# Mutating an antibody Fv against bacterial thioredoxin

The target is bacterial thioredoxin, a small redox protein that reduces disulfides. The site combines the tryptophan beside its active-site cysteines with neighbouring loops and helix ends.

Target: MATIDVTDSTFEATVLKSDKPVLVDFWADWCGPCKQLSPVVEELSDKYEGQMVFAKIDTNANTATPMNYQVMALPTLLVFKDGQVVNQITGATTKAKLVQAIEGSL

Starting Fv: VH: QVQLVQSGAEVKKPGASVKVSCRASGYTFTEYLMHWVRQAPGQGLEWMGWSFPESGTTNYTQKFQGRVTLTTDTSINTAYMELSRLRPDDTAVYYCARNLDWTSYPDVFDPWGQGTLVTVSS VL: QSVLTQPPSASGSPGQSVTISCTGTSNDGGRFIDFSWYQHHPGKAPKLMIYENSKRPSGVPDRFSGSKSGNTASLTVSGLQAEDEADYYCNSVGLGFKVVFGGGTKLTVL

Backbone model:
């Protein structure tokens, strides 16, 4: 339970106004690679507890945030720092690439 | 071998509802999005929405929000499109179409059903 | 917000080549990554001719080819035959994972 579910209405408070970097996992139930990535993101949320907030947003239920950030493919992971996107991974990815993005954003 | 077979033509009066069925065979029904597309006489193809049979999740175009309902029955591998409060300009051929792989090929529909003519006349 | 624009008609004589364009525009900053093309004969279901901009499904003759440059996709039909007379639609996906079809091009074989 280290990841936080966010919605269009909670995104600003949880992500943009966070005092820590935030990794946001854009996903949908029809996205096979998203399902494969989920346990990796959960593992990393435990590893970086206290250093980074890990959030997920369901793109079926929440359409405004993906639109605002031009999310056109899933999975997409955006790293926010001080309310700004500082890193992005789009498409199937590896734990190593996720760790690089996280470490570069701390 | 992969087939989508739709229900037969319908004649409706304005204000009524219509429910078109699309029976799938030859593939794992729950793993693929089902789209609904219509073509009115003299018009182009118009996307209405999709459903995901595994979860029942739907996505509708703005134009049809509130009038269209897309459902599935996974026990009989069948998708349904219901359109309510019919108007004469809803007269069209309605197609179901499987998305081949939404993650990699979101714009790829193969196969399509044979189409169902719905005529709405006053 | 996303629109795919095609010419309403195109024509050619048997044996010639015809190219149909499809230009994507969006007023919400969205982009079009990949395009598909569908052939539609009256009374039949639409048929996939090109996907991923330029790939042909099995059973589609190699005289059908596709390409993309920026937000413009092109379908070329070479060695034009009478049975190629049909409506042709481009298709892509816009923001919000909503499907967009072009307005269609009626191809006439003279």
């Amino acid at each position: 339970m280290a990841t936080i579910d966010v919605t269009d209405s909670t995104f600003e408070a949880t992500v943009l106004k966070s005092d820590k970097p935030v990794l946001v996992d854009f996903w949908a139930d029809w996205c096979g690679p998203c399902k494969q990535l989920s346990p990796v993101v959960e593992e990393l949320s435990d590893k970086y507890e206290g250093q980074m907030v890990f959030a997920k947003i369901d793109t079926n239920a929440n359409t405004a945030t993906p639109m605002n950030y031009q999310v056109m493919a899933l999975p997409t992971l955006l790293v926010f720092k001080d309310g700004q996107v500082v890193n992005q991974i789009t498409g199937a990815t590896t734990k190593a690439k996720l760790v690089q993005a996280i470490e570069g954003s701390l | 071998q992969v087939q989508l077979v739709q229900s037969g033509a319908e004649v409706k009066k304005p204000g009524a509802s219509v429910k078109v069925s699309c029976r799938a065979s030859g593939y794992t029904f729950t793993e693929y999005l089902m789209h609904w597309v219509r073509q009115a006489p003299g018009q182009g193809l118009e996307w209405m929405g999709w459903s995901f049979p595994e979860s029942g999740t739907t996505n509708y175009t703005q134009k049809f929000q509130g009038r269209v309902t897309l459902t599935t029955d996974t026990s009989i591998n069948t998708a349904y499109m219901e359109l309510s409060r019919l108007r004469p300009d809803d007269t069209a051929v309605y197609y179901c179409a499987r998305n081949l792989d939404w993650t990699s090929y979101p714009d790829v529909f193969d196969p399509w059903g044979q189409g169902t003519l719905v005529t709405v006349s006053s | 917000q996303s629109v795919l624009t095609q010419p309403p008609s195109a024509s050619g004589s048997p044996g010639q080549s015809v190219t149909i364009s499809c230009t994507g525009t969006s007023n919400d900053g969205g982009r079009f990554i990949d395009f598909s093309w569908y052939q539609h004969h009256p009374g039949k279901a639409p048929k996939l001719m090109i996907y991923e901009n330029s790939k042909r499904p099995s059973g589609v003759p190699d005289r059908f080819s596709g390409s993309k440059s920026g937000n413009t996709a092109s379908l070329t039909v070479s060695g034009l035959q009478a049975e190629d007379e049909a409506d042709y639609y481009c298709n892509s996906v816009g923001l919000g994972f909503k499907v967009v079809f072009g307005g269609g091009t009626k191809l006439t074989v003279l």

Binder residues carry HC (heavy chain) or LC (light chain) and are numbered sequentially along each chain; unprefixed residues are the target's. Structures and binding changes alike come from computation, and none is measured. Each design is built on and compared with the reference, the best design so far, initially the starting Fv.

## 1. HC S55→R

HC S55, in CDR-H2, hydrogen-bonds to D29. Once arginine is introduced, the Fv becomes a much weaker predicted binder and cannot be placed reliably. Arginine could pair with an aspartate, but is probably too long for a spot that serine already reaches.

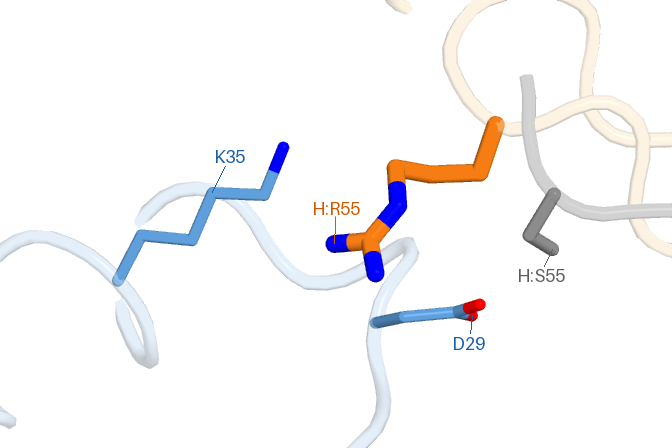
HC S55→R near D29 and K35, with the old side chain gray, the new one orange and target residues blue. Dashes in these pictures mark polar contacts in a single prediction; the text goes by what most predictions agree on, which may be fewer bonds.

## 2. HC T103→V

HC T103, in CDR-H3, rests against P33. The predicted call for valine: worse. Its binding geometry is uncertain. Valine keeps threonine's shape but lacks the hydroxyl, suggesting that polarity helps here.

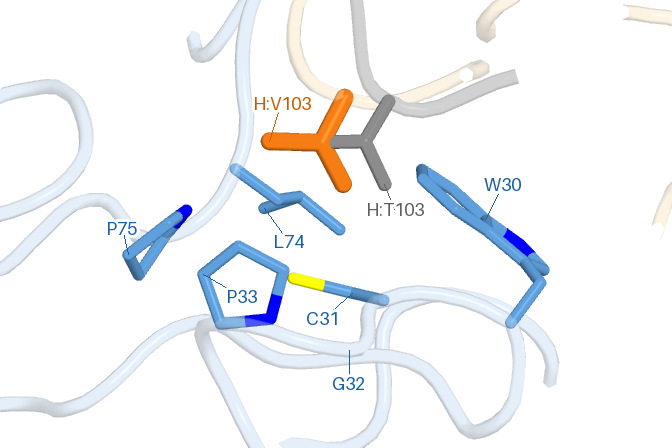
HC T103→V near W30, G32, P33 and L74.

## 3. LC G29→S

LC G29, in CDR-L1, grazes Q70. Per the model, serine probably impairs recognition of the target. No dependable pose emerges; the loop may need glycine's backbone freedom.

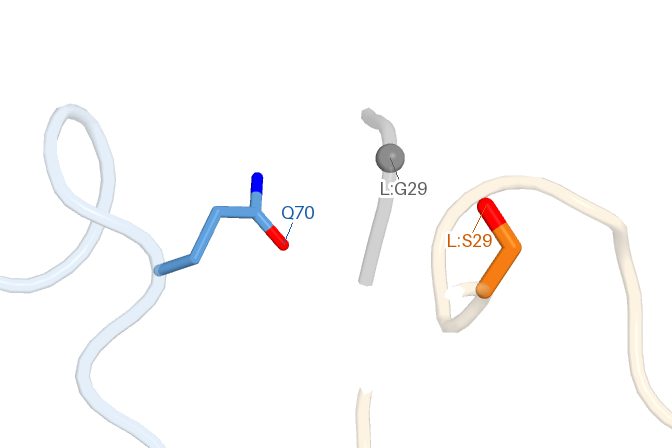
LC G29→S overlaid on the reference pose, beside Q70.

## 4. LC F97→L

LC F97, in CDR-L3, lies against W30, M72 and L74. Leucine sharply impairs predicted binding and leaves the pose unresolved. It is still hydrophobic, but probably cannot span these three side chains as a broad ring does.

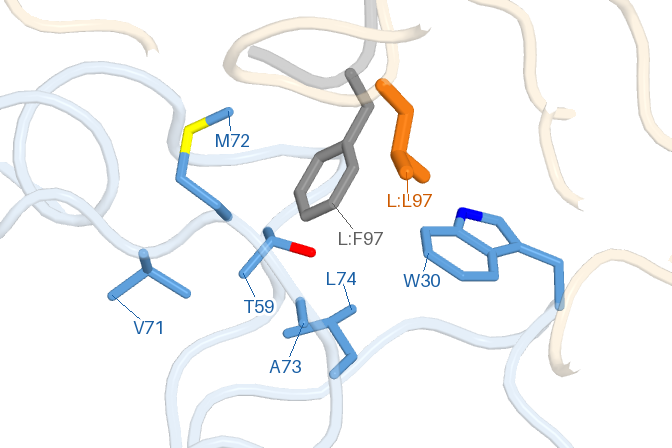
LC F97→L overlaid on the reference pose, among W30, T59 and V71 through L74.

## 5. HC F52→Y

HC F52, in CDR-H2, sits against D29 and W30. With tyrosine introduced, the Fv is predicted to bind neither more tightly nor more weakly. Both contacts persist, so the shared ring seems to do the work. The reference keeps phenylalanine.

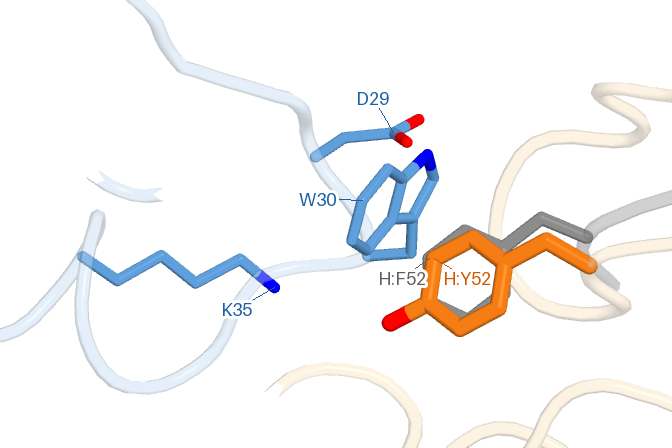
HC F52→Y beside D29, W30 and K35.

## 6. HC S55→K + LC R31→G

HC S55 hydrogen-bonds to D29, while LC R31, in CDR-L1, brushes M72. The computed call for the pair: far worse. The model finds no trustworthy arrangement. Lysine may repeat arginine's problem at HC 55, but the two mutations cannot be separated.

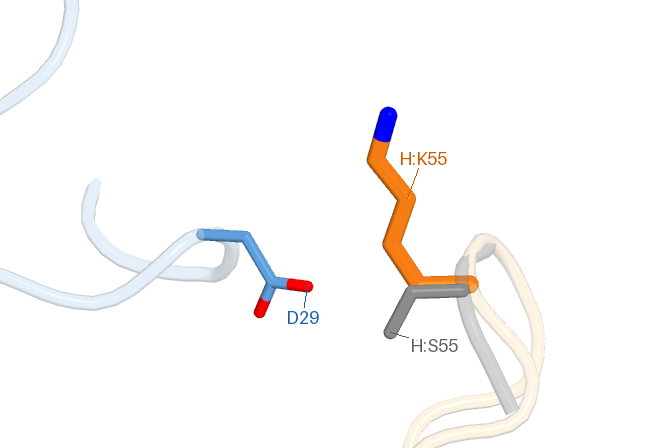
HC S55→K beside D29.

## 7. HC T103→N

HC T103 leans on P33. Per the model, asparagine probably enhances recognition, and this design becomes the reference.

HC N103 only skims P33, and the changes lie mostly in its neighbours. HC S104 hydrogen-bonds to the L74 backbone, HC Y105 meets A73, and HC P106 settles on W30 as HC W102 leaves it. The benefit plausibly comes from a reseated CDR-H3.

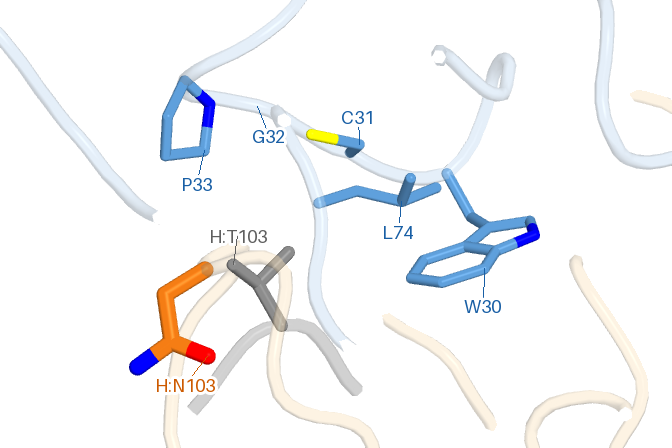
HC T103→N near W30, G32, P33 and L74.

## 8. HC L33→W

HC L33, in CDR-H1, contacts W30 in the reference. Tryptophan greatly reduces predicted binding, and the complex has no well-defined pose. A second indole probably overfills the space around W30.

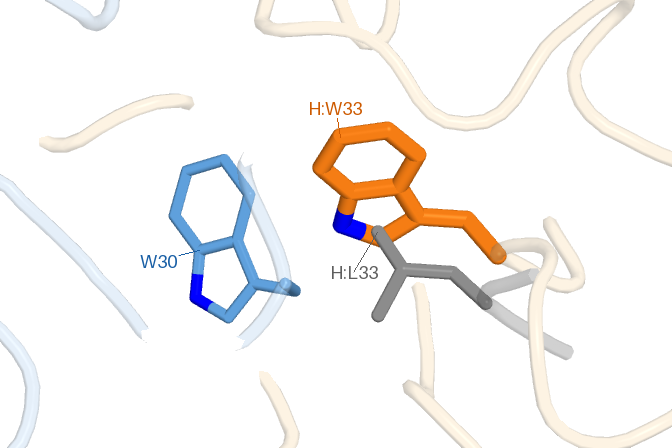
HC L33→W beside W30.

## 9. HC W102→T + LC N53→D

HC W102, in CDR-H3, now lies against G32 and Q36; LC N53, in CDR-L2, has no lasting target contact. Once both mutations are introduced, the Fv becomes a tighter predicted binder, and both are carried forward.

Neither new residue touches the target consistently, though LC L95 gains contact with M67. Shedding a bulky ring may let CDR-H3 settle, or the added charge may act indirectly. Neither mutation can be credited alone.

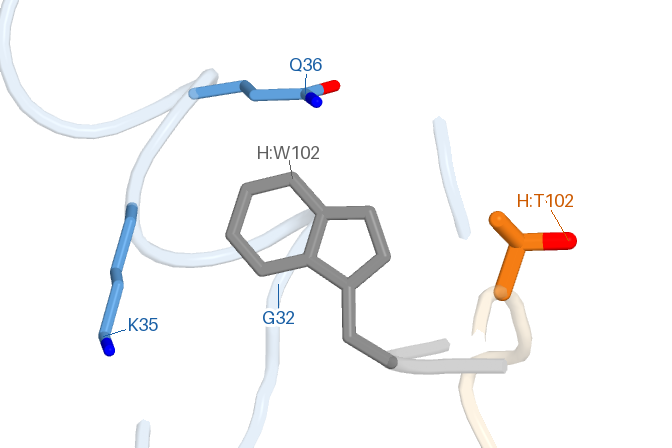
HC W102→T near G32, K35 and Q36.

## 10. LC G94→W

LC G94, in CDR-L3, sits at the edge of M72. The modelled call for tryptophan: worse.

Despite its size, the ring only grazes M72. HC S104 gains packing with L74 and LC V93 with M72, but the LC G29 backbone and LC R31 lose their hydrogen bonds to Q70. The bulk seems to displace CDR-L1 without finding a pocket of its own.

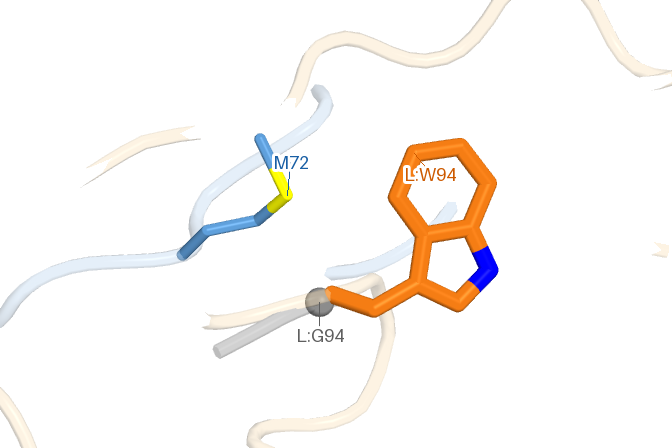
LC G94→W beside M72.

## 11. HC F52→L + LC R31→L

HC F52 covers D29 and W30, and LC R31 now hydrogen-bonds to Q70. Per the model, the two leucines probably impair recognition severely.

HC L52 keeps both partners, while LC L31 loses the bond and just reaches M72. Leucine may cover W30 less well than a ring, although this pair does not isolate the cause.

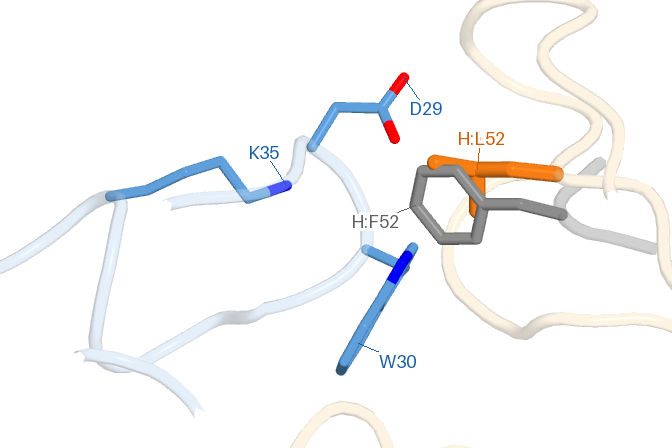
HC F52→L beside D29, W30 and K35.

## 12. HC W50→L

HC W50, in CDR-H2, packs against W30. Leucine lowers predicted binding.

HC L50 falls out of regular contact with the target. HC T57 gains a hydrogen bond to D29, and LC R31 loses its bond to Q70. The smaller side chain likely leaves a gap beside W30.

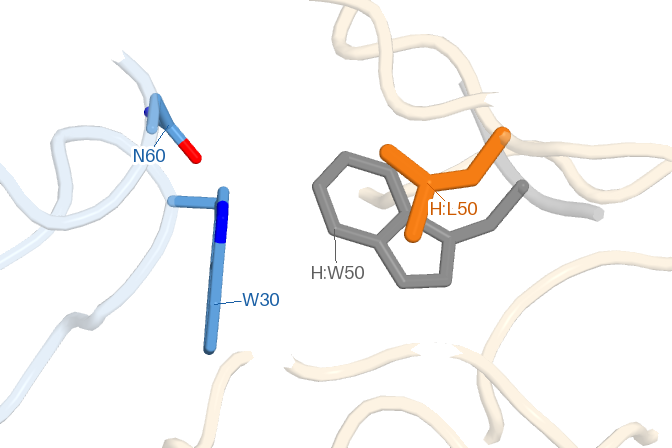
HC W50→L near W30 and N60.

## 13. HC L33→M

HC L33 borders W30. Once methionine is introduced, the Fv becomes a weaker predicted binder.

The W30 contact survives, but LC R31 loses its Q70 bond and LC L95 parts from M67. Taken with the tryptophan result, this suggests that compact, branched leucine fits better than a longer or bulkier side chain.

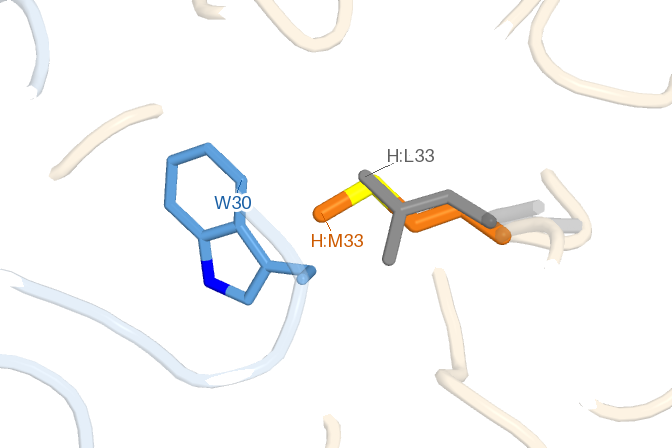
HC L33→M beside W30.

## 14. HC S55→F + LC L95→F

HC S55 bonds to D29; LC L95, in CDR-L3, nestles against M67, Q70 and M72. The predicted call for the two phenylalanines: far worse.

HC F55 touches D29 but cannot hydrogen-bond to it, and LC F95 retains only M67. Either loss could matter, since one ring faces a carboxylate and the other apparently fits its hollow poorly.

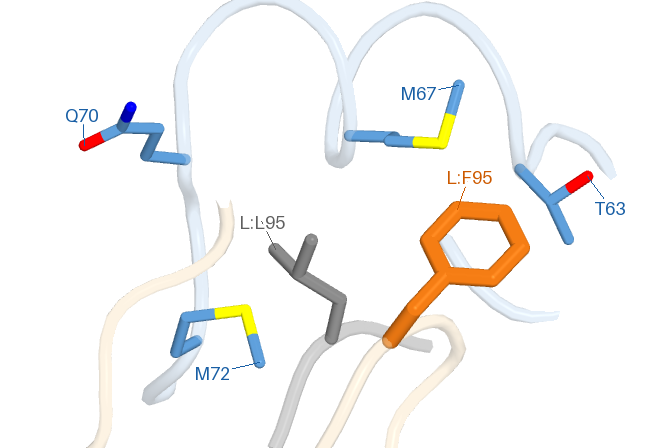
LC L95→F near T63, M67, Q70 and M72.

## 15. LC R31→I

LC R31 donates a hydrogen bond to Q70. Per the model, isoleucine probably leaves recognition intact, and the reference stands.

LC I31 lightly touches Q70 and M72, and LC L95 loses M67. The arginine's bond therefore looks dispensable. This points toward the heavy-chain mutations in designs 6 and 11, though glycine and leucine at LC 31 are untested alone.

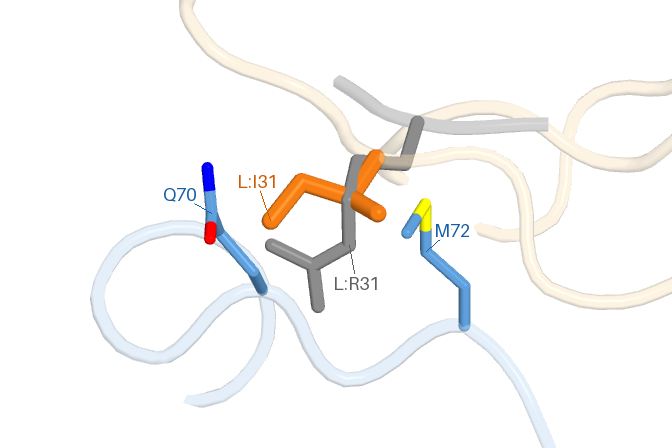
LC R31→I beside Q70 and M72.

## 16. HC N103→T

HC N103 makes glancing contact with P33. Restoring the original threonine improves predicted binding, and this design becomes the reference.

HC T103 also only skims P33, while HC S104 adds a hydrogen bond to the A92 backbone. The preference of design 7 is thus reversed. The contacts do not fully explain this, but the best residue here may depend on the mutations from design 9, especially the adjacent HC T102.

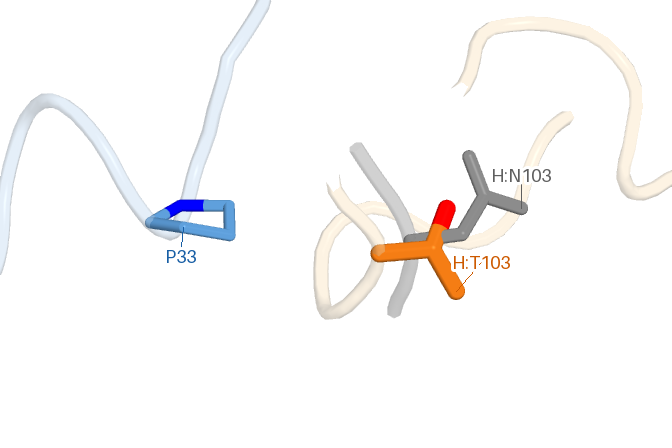
HC N103→T beside P33.

## What the predictions favor

Design 16 is the best overall, with a confidently modelled interface and far better predicted binding than the start. Its net change is just HC W102→T + LC N53→D.

Final Fv: VH: QVQLVQSGAEVKKPGASVKVSCRASGYTFTEYLMHWVRQAPGQGLEWMGWSFPESGTTNYTQKFQGRVTLTTDTSINTAYMELSRLRPDDTAVYYCARNLDTTSYPDVFDPWGQGTLVTVSS VL: QSVLTQPPSASGSPGQSVTISCTGTSNDGGRFIDFSWYQHHPGKAPKLMIYEDSKRPSGVPDRFSGSKSGNTASLTVSGLQAEDEADYYCNSVGLGFKVVFGGGTKLTVL

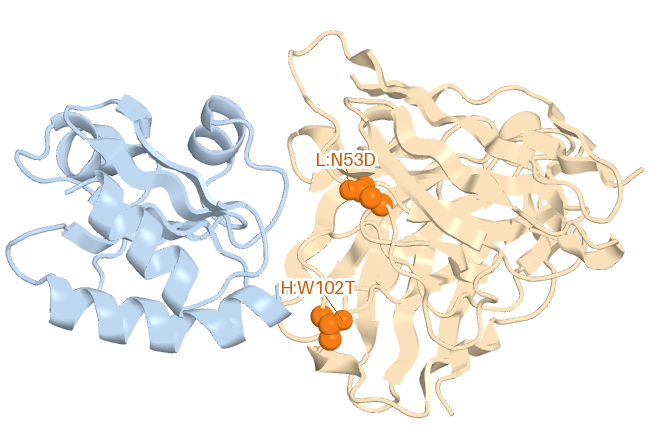
The final complex, with the target pale blue, the binder pale orange and side chains that differ from the start as orange spheres.

The predictions favor a close hydrophobic enclosure of W30 by HC L33, HC W50, HC F52, HC P106 and LC F97. Keep leucine at HC 33 and aromatic rings at HC 50 and LC 97; phenylalanine or tyrosine serves at HC 52. LC F97 also reaches T59 and V71 through L74, while aliphatic LC I33 and LC L95 cover M72.

Small residues supply the hydrogen bonds: HC S55 to D29, HC S104 to the L74 and A92 backbones, and the LC G29 backbone to Q70. HC 103 favors a small polar residue, chosen together with its neighbours, whereas LC 31 accepts arginine or isoleucine.

The model argues against long or bulky residues at HC 55, enlarging HC 33, shrinking the rings around W30, and the tested replacements for the glycines at LC 29 and LC 94.